The target is a DUF371 domain-containing protein: MICEVSFRGHDCIRSNHERTVEVTTGSDLTPAGDCILGVGASAGCAGLPAGIREALRRPGARVRCTFEAGGHSFTVSGHGDPGLVLSDPHDIVLRRSSFICPRTMAVRCDKASDMAPRGMVRALREPGAGGRLVISVD

The starting binder was a nanobody (VHH), numbered sequentially along its chain: EVQLVESGGGLVQPGRSLTLSCAASGFTVSSYAMGWYRQAPGKQRELVAAIDDGDTVYADSVKGRFTISRDNAKNSIYLQMNSLRPEDTALYYCAREDVEDFTVDIVWGQGTQVTVSS

Predicted starting complex, target first:
Amino acid sequence: MICEVSFRGHDCIRSNHERTVEVTTGSDLTPAGDCILGVGASAGCAGLPAGIREALRRPGARVRCTFEAGGHSFTVSGHGDPGLVLSDPHDIVLRRSSFICPRTMAVRCDKASDMAPRGMVRALREPGAGGRLVISVD
Amino acid sequence: EVQLVESGGGLVQPGRSLTLSCAASGFTVSSYAMGWYRQAPGKQRELVAAIDDGDTVYADSVKGRFTISRDNAKNSIYLQMNSLRPEDTALYYCAREDVEDFTVDIVWGQGTQVTVSS
């Protein structure tokens, strides 16, 4: 099962956090938001298709998230969980930990935002930059 | 090398407050998901509060009464427990979560006893 979330770049994107990757529907970003890879996202967790939200809660669900921007690709593999809340209207967070809150879409992920290609991060800082997050749940 | 040392437990009357402390060594608390768990006699260990990357969660039974916090300078986490009730009586554990190869591994402290009795 697959869906897509679009997002935009921002000149403050750092994508330099060792434990999380995030996109947000919000449009403002300061350098303190070092896990954020995209702003102006088309959906947060609550806005994901119902079928995707149901699939993410299945026992043993596997998740692949591919970020595409500026001719670069960055894939994070992780897991769903029956305890996922998926109620946050603004944010989608991928976590290397198993921590679950309303913003958490995937847990026990293999990568975080500091592992995104630096060429992708530089491209996302350019005026008018955008990208997409492709979510695949098995 | 990796150690978690809880302190601050004790015997208190209902309605009173306690602060639990967990001093960590061998790792940096801000780099991991951290939590407080509790276990009453004959019951399973349950999550009380957790903190990861600035986000916090609480068990429904403690919301509004308990607060987890982190002090990076002291490499410690805390649990502020207000309006204590007899049902809060338990052995309280500090925990660090590590995920390796998609497997969750938890490091536990020794626990500190909290007893709420009139």

All structures and binding effects described here were computed, and none was measured.

## Mutant 1: V104D

With V104D in CDR3, predicted engagement with the target faded. The binder's Val104 had rested against the target's Arg108, whereas the mutant could not be placed reliably. Aspartate might seem a natural partner for arginine, but nonpolar contact may have mattered more here. The starting design remained the incumbent, the best so far.

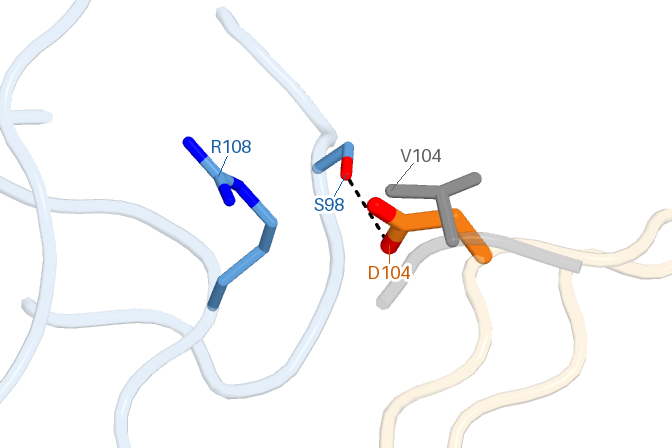
V104D beside the target's Ser98 and Arg108, with the old side chain gray, the new one orange and target residues blue. Throughout, dashed lines are the polar contacts of just the one model drawn; a bond that most other predictions lack is treated as absent in the text.

## Mutant 2: T56M and E100I

Predicted affinity following T56M in CDR2 and E100I in CDR3 turned out higher. Binder residue 56 only grazed the target's Phe99 before and after, and residue 100 had no lasting contact in either form. The binder also lost packing from Glu97 to the target's Ser97 and from Val104 to its Arg108, so the contacts did not explain the gain. Both changes were carried forward.

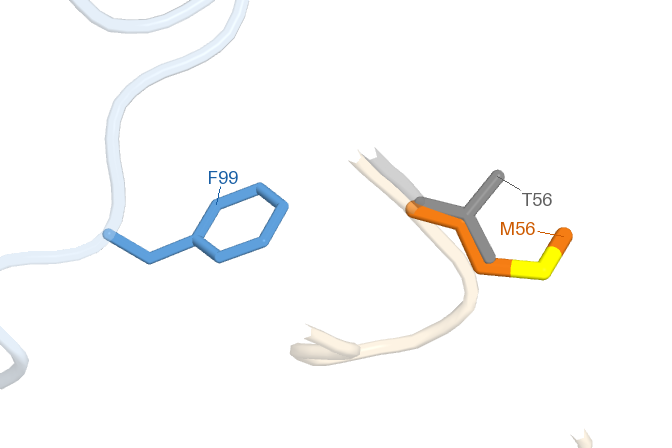
T56M beside the target's Phe99.

## Mutant 3: M56T and T103V

With M56T in CDR2 and T103V in CDR3, the binder was predicted to bind about as well as the incumbent. The restored Thr56 brushed the target's Phe99 as methionine had, and neither side chain at binder position 103 engaged the target steadily. Both positions appeared peripheral, and the incumbent stayed.

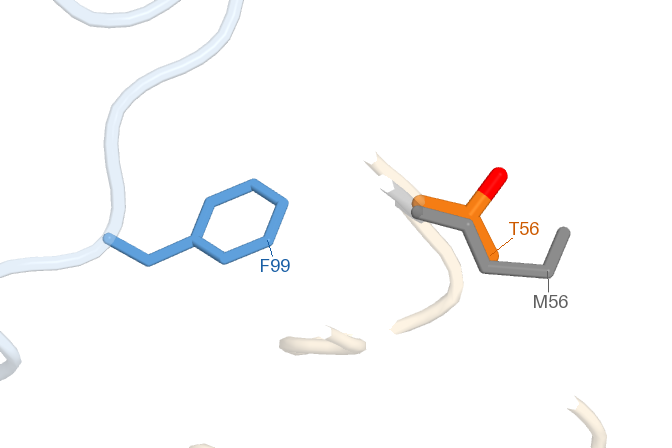
M56T next to the target's Phe99.

## Mutant 4: Y32N and D55W

Together, Y32N in CDR1 and D55W in CDR2 greatly weakened the modelled interaction. The binder's Tyr32 had only skimmed the target's Arg19, but Asp55 had formed salt bridges with the target's Arg95 and Arg103 and lain against its Phe99 and Cys101. No dependable pose emerged, and the pair was dropped. Bulky, neutral tryptophan cannot replace those bridges, although Y32N may also have contributed.

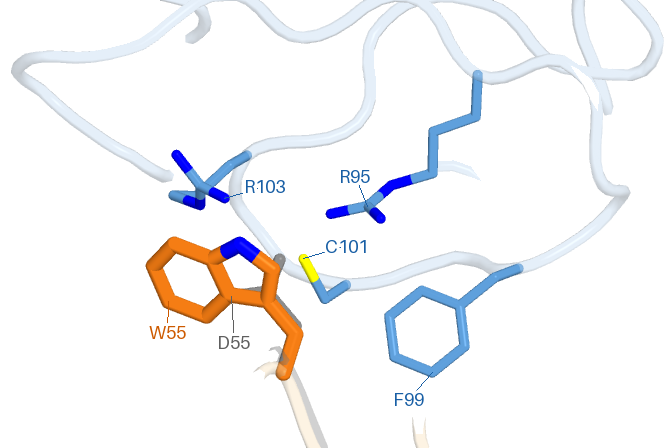
D55W, laid onto the earlier design's pose, with the target's Arg95, Phe99, Cys101 and Arg103.

## Mutant 5: A33Y

Introducing A33Y in CDR1 brought a steep decline in predicted binding. The binder's Ala33 had lightly touched the target's Ser97, and with tyrosine the complex became uncertain. A residue with little contact can still occupy a tight space, and the ring probably did not fit. Alanine stayed.

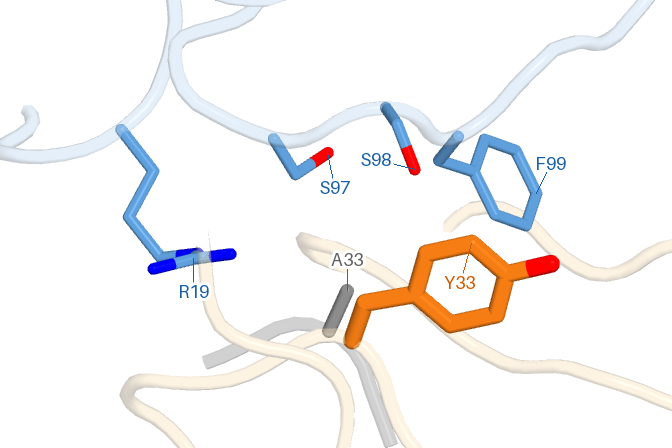
A33Y with the target's Arg19, Ser97, Ser98 and Phe99.

## Mutant 6: G54R

Relative to the incumbent, G54R in CDR2 improved predicted binding. The binder's Gly54 had no regular partner, whereas Arg54 formed a salt bridge with the target's Glu22. It also came near the target's positively charged Arg103, but the new attraction apparently outweighed that repulsion. This mutant became the incumbent.

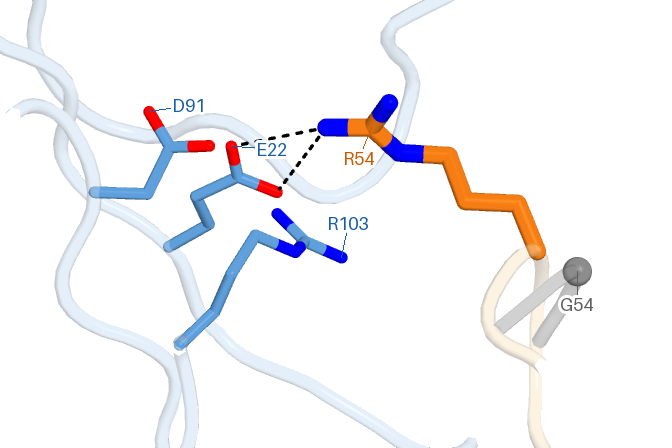
G54R with the target's Glu22, Asp91 and Arg103.

## Mutant 7: F102S

With F102S in CDR3, predicted engagement intensified. The binder's Phe102 had leaned on the target's His79 and made a backbone hydrogen bond to its Arg108. Serine kept the bond and gave up the packing, which suggested that the backbone supplied the useful contact and the ring carried some cost. The change was kept.

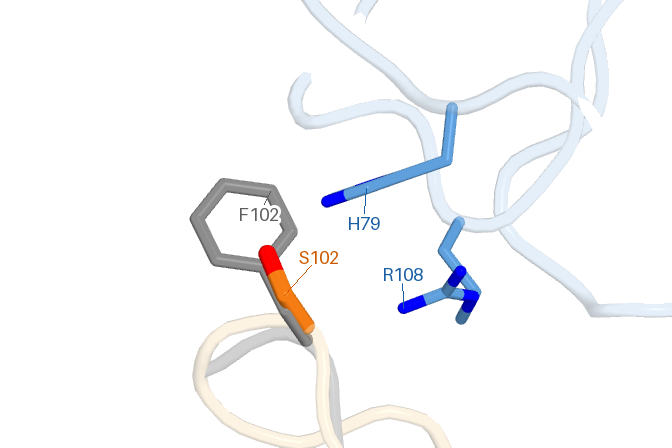
F102S beside the target's His79 and Arg108.

## Mutant 8: A50K and D52I

Computed affinity after A50K and D52I, both in CDR2, came out far lower. The binder's Ala50 and Asp52 had both sat against the target's Phe99, and Asp52 had also made a salt bridge to the target's Arg95 and a hydrogen bond to its Ser97. The mutant had no convincing placement and was discarded. Removing an acid while adding a base probably suited this arginine-rich surface poorly.

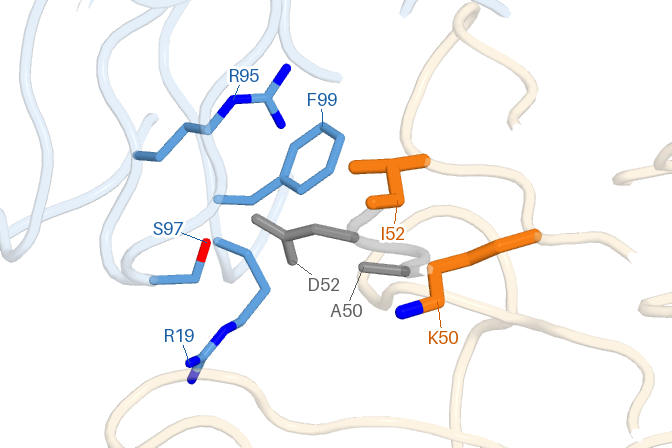
A50K and D52I with the target's Arg19, Arg95, Ser97 and Phe99.

## Mutant 9: D52F

With D52F alone in CDR2, the binder was expected to bind far worse. No reliable complex was found, and Asp52 stayed. Phenylalanine could in principle stack on the target's Phe99, but it can neither pair with the charge of its Arg95 nor replace the hydrogen bond to its Ser97. Lost polar contacts, added bulk or both likely caused the drop.

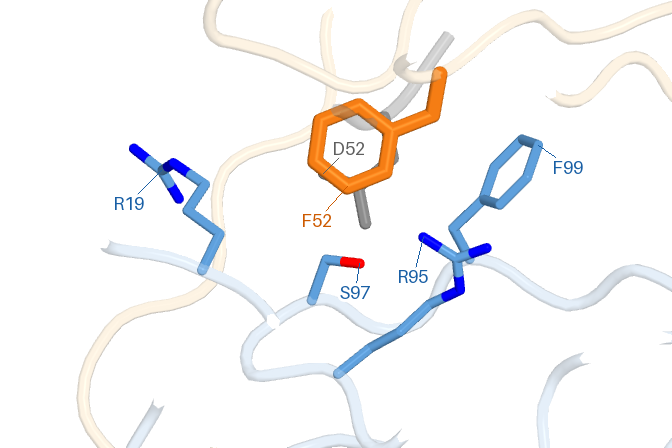
D52F with the target's Arg19, Arg95, Ser97 and Phe99.

## Mutant 10: E97H and S102Y

The CDR3 changes E97H and S102Y sharply weakened the predicted interaction. The binder's Glu97 had hydrogen-bonded to both backbone and side chain of the target's Ser98, which His97 hardly reached. Tyr102 kept the backbone bond and added packing against the target's His79 and Arg108.

Elsewhere, the binder's Ser31 and Asp53 lost hydrogen bonds to the target's Glu18 and Thr20, respectively, and Asp55 lost packing against the target's Arg95. The added surface apparently could not repay these losses, and neither change was kept.

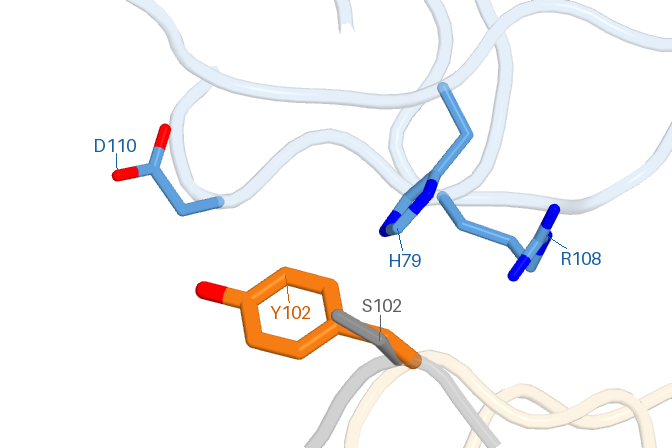
S102Y with the target's His79, Arg108 and Asp110.

## Mutant 11: S102T

Introducing S102T in CDR3 gave a decline in modelled binding. The binder's Thr102 held the backbone bond to the target's Arg108 and reached its His79, while the binder's Asp55 lost packing against the target's Arg95. Even one extra methyl group seemed unwelcome, so serine stayed.

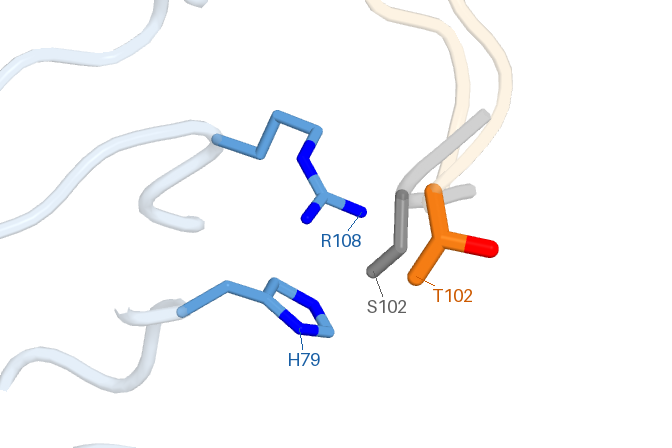
S102T beside the target's His79 and Arg108.

## Mutant 12: M56Y and S102H

Compared with the incumbent, M56Y in CDR2 with S102H in CDR3 reduced predicted binding. The binder's Tyr56 made only glancing contact with the target's Phe99, as methionine had. His102 kept the backbone bond and settled against the target's His79. Bulk at 102 was again a plausible cause, though not isolated here, and both changes were dropped.

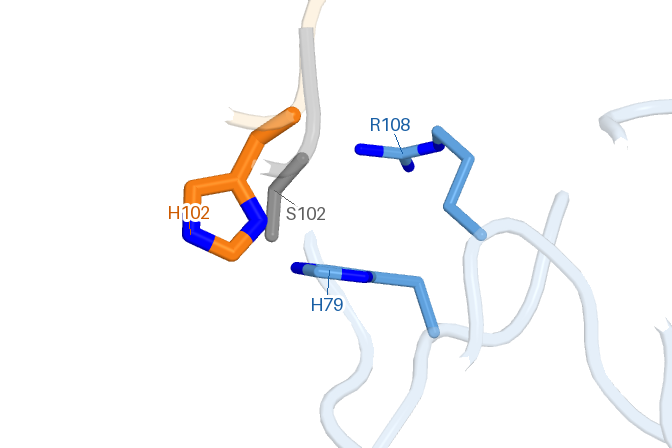
S102H next to the target's His79 and Arg108.

## Mutant 13: S102E

With S102E in CDR3, modelled engagement faded. The binder's Glu102 kept the backbone bond, gained a salt bridge to the target's Arg62, and both hydrogen-bonded and packed with its His79. However, the binder's Asp55 again lost packing against the target's Arg95. The local gains may have come at the expense of fit elsewhere, and the incumbent stood.

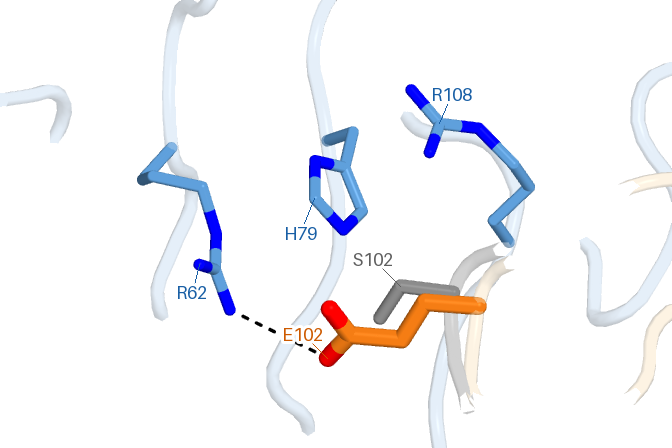
S102E with the target's Arg62, His79 and Arg108.

## Mutant 14: Y32D

Predicted affinity following Y32D in CDR1 turned out much lower. Binder residue 32 scarcely met the target's Arg19 in either form, but other contacts rearranged. The binder gained a Ser30 backbone hydrogen bond and an Asp53 salt bridge to that arginine, plus Glu97 packing against the target's Ser97.

In exchange, the binder's Ser31 lost its hydrogen bond to the target's Glu18, and Asp53 lost its bond to the target's Thr20 and packing against its His17. Tyr32, which stayed, may help position these loops.

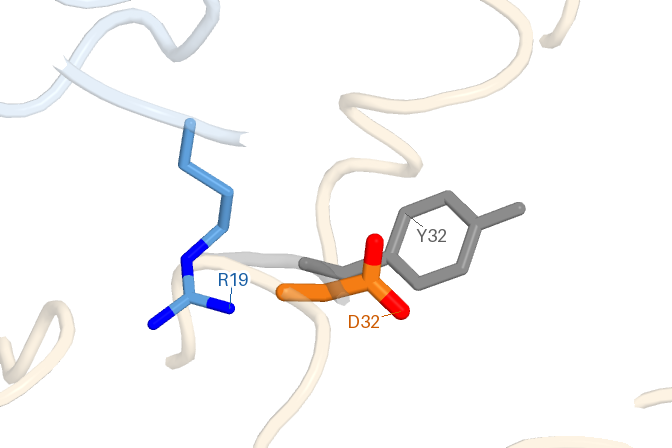
Y32D beside the target's Arg19.

## Mutant 15: D53T and D105N

With D53T in CDR2 and D105N in CDR3, the binder was predicted to bind better. Its Asp53 had hydrogen-bonded and packed with the target's His17 and Thr20; Thr53 instead lay against the target's Arg19 and hydrogen-bonded to its Arg95. Binder residue 105 made no persistent contact either way. Threonine's methyl and hydroxyl may suit those arginines, but neither change was tested alone. Both were carried forward.

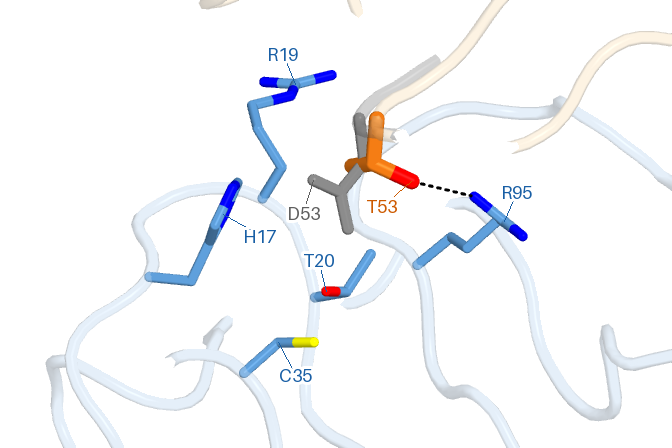
D53T with the target's His17, Arg19, Thr20, Cys35 and Arg95.

## Mutant 16: D52S and T53V

The CDR2 pair D52S and T53V severely weakened the computed interaction. The binder's Asp52 and Thr53 had both engaged the target's Arg95, and the mutant found no trustworthy pose. Serine lacks the charge for the salt bridge and valine the hydroxyl for the hydrogen bond, a likely reason for the drop. The incumbent stayed.

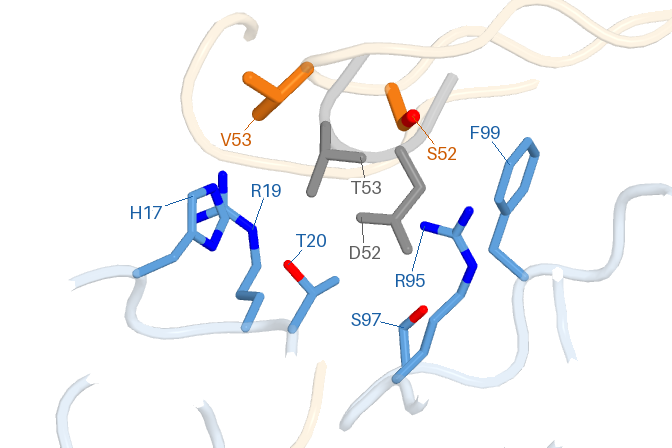
D52S and T53V with the target's His17, Arg19, Thr20, Arg95, Ser97 and Phe99.

## Mutant 17: Y32D and A50T

Introducing Y32D in CDR1 with A50T in CDR2 produced a large decline in predicted binding. Binder residue 32 still grazed the target's Arg19, residue 50 still met the target's Phe99, and Thr53 gained packing against the target's His17. These contacts did not explain the loss, though Y32D alone had already been very costly. Neither change was kept.

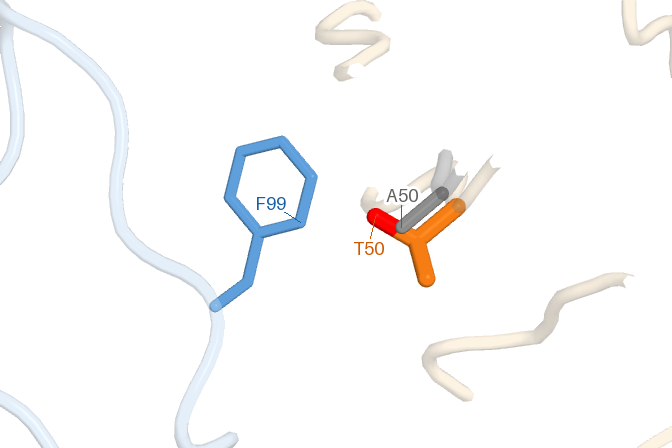
A50T beside the target's Phe99.

## Mutant 18: S102F

Relative to the incumbent, the CDR3 reversion S102F reduced predicted binding. The binder's Phe102 kept the backbone bond and returned to the target's His79, while Val104 lost its packing against the target's Arg108, a contact the incumbent had regained. This agreed with the earlier preference for serine, which stayed.

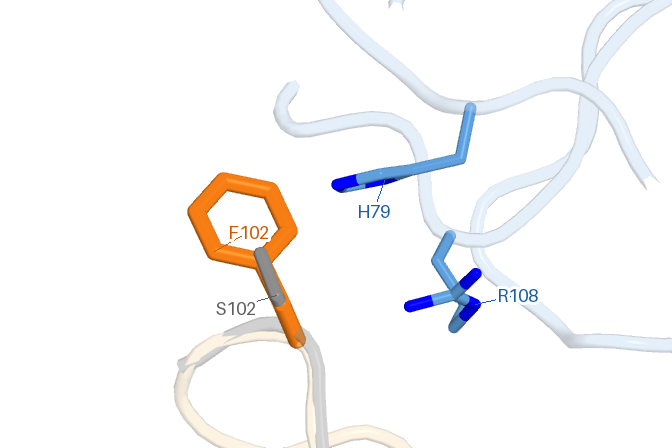
S102F with the target's His79 and Arg108.

## What the target wants from a binder

The best design carried D53T, G54R, T56M, E100I, F102S and D105N, and was predicted to bind far better than the start, with a confidently modelled interface.

Its sequence was: EVQLVESGGGLVQPGRSLTLSCAASGFTVSSYAMGWYRQAPGKQRELVAAIDTRDMVYADSVKGRFTISRDNAKNSIYLQMNSLRPEDTALYYCAREDVIDSTVNIVWGQGTQVTVSS

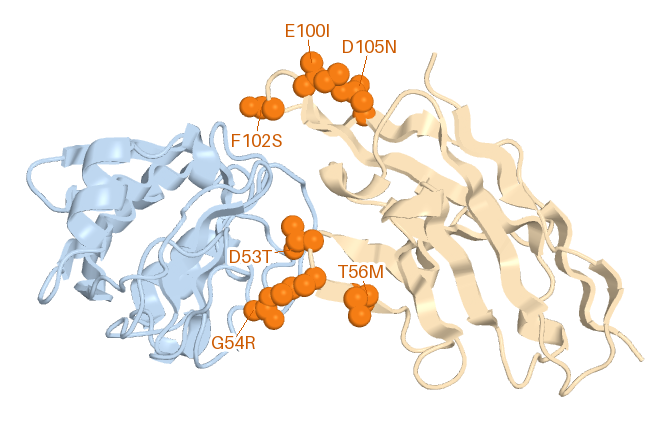
The whole final complex, with the target pale blue, the binder pale orange and side chains that differ from the start as orange spheres.

The predictions favored an acidic core in CDR2, with Asp52 and Asp55 bridging to the target's Arg95 and Asp55 also to its Arg103. These acids joined the binder's small, nonpolar Ala50 and Val57 around the target's Phe99. Thr53 offered a further hydrogen bond to that same Arg95, while the long, basic Arg54 reached a target acid, first Glu22 and finally Asp91.

In CDR1, the favored design kept Ser31 bonded to the target's Glu18 and Arg19, with tyrosine at 32 and little bulk at 33. In CDR3, it used Glu97 to hydrogen-bond with the target's Ser98, and met the target's Arg108 with nonpolar Val99 and Val104 and a backbone bond from the small Ser102.

The predictions argued against replacing the binder's Asp52, enlarging residues 33 or 102, or putting aspartate at 32 or 104. Replacing Asp55 or Glu97 also looked risky, though each was changed only as part of a pair. Extra contacts alone were a poor guide to predicted binding, especially when established ones were lost elsewhere.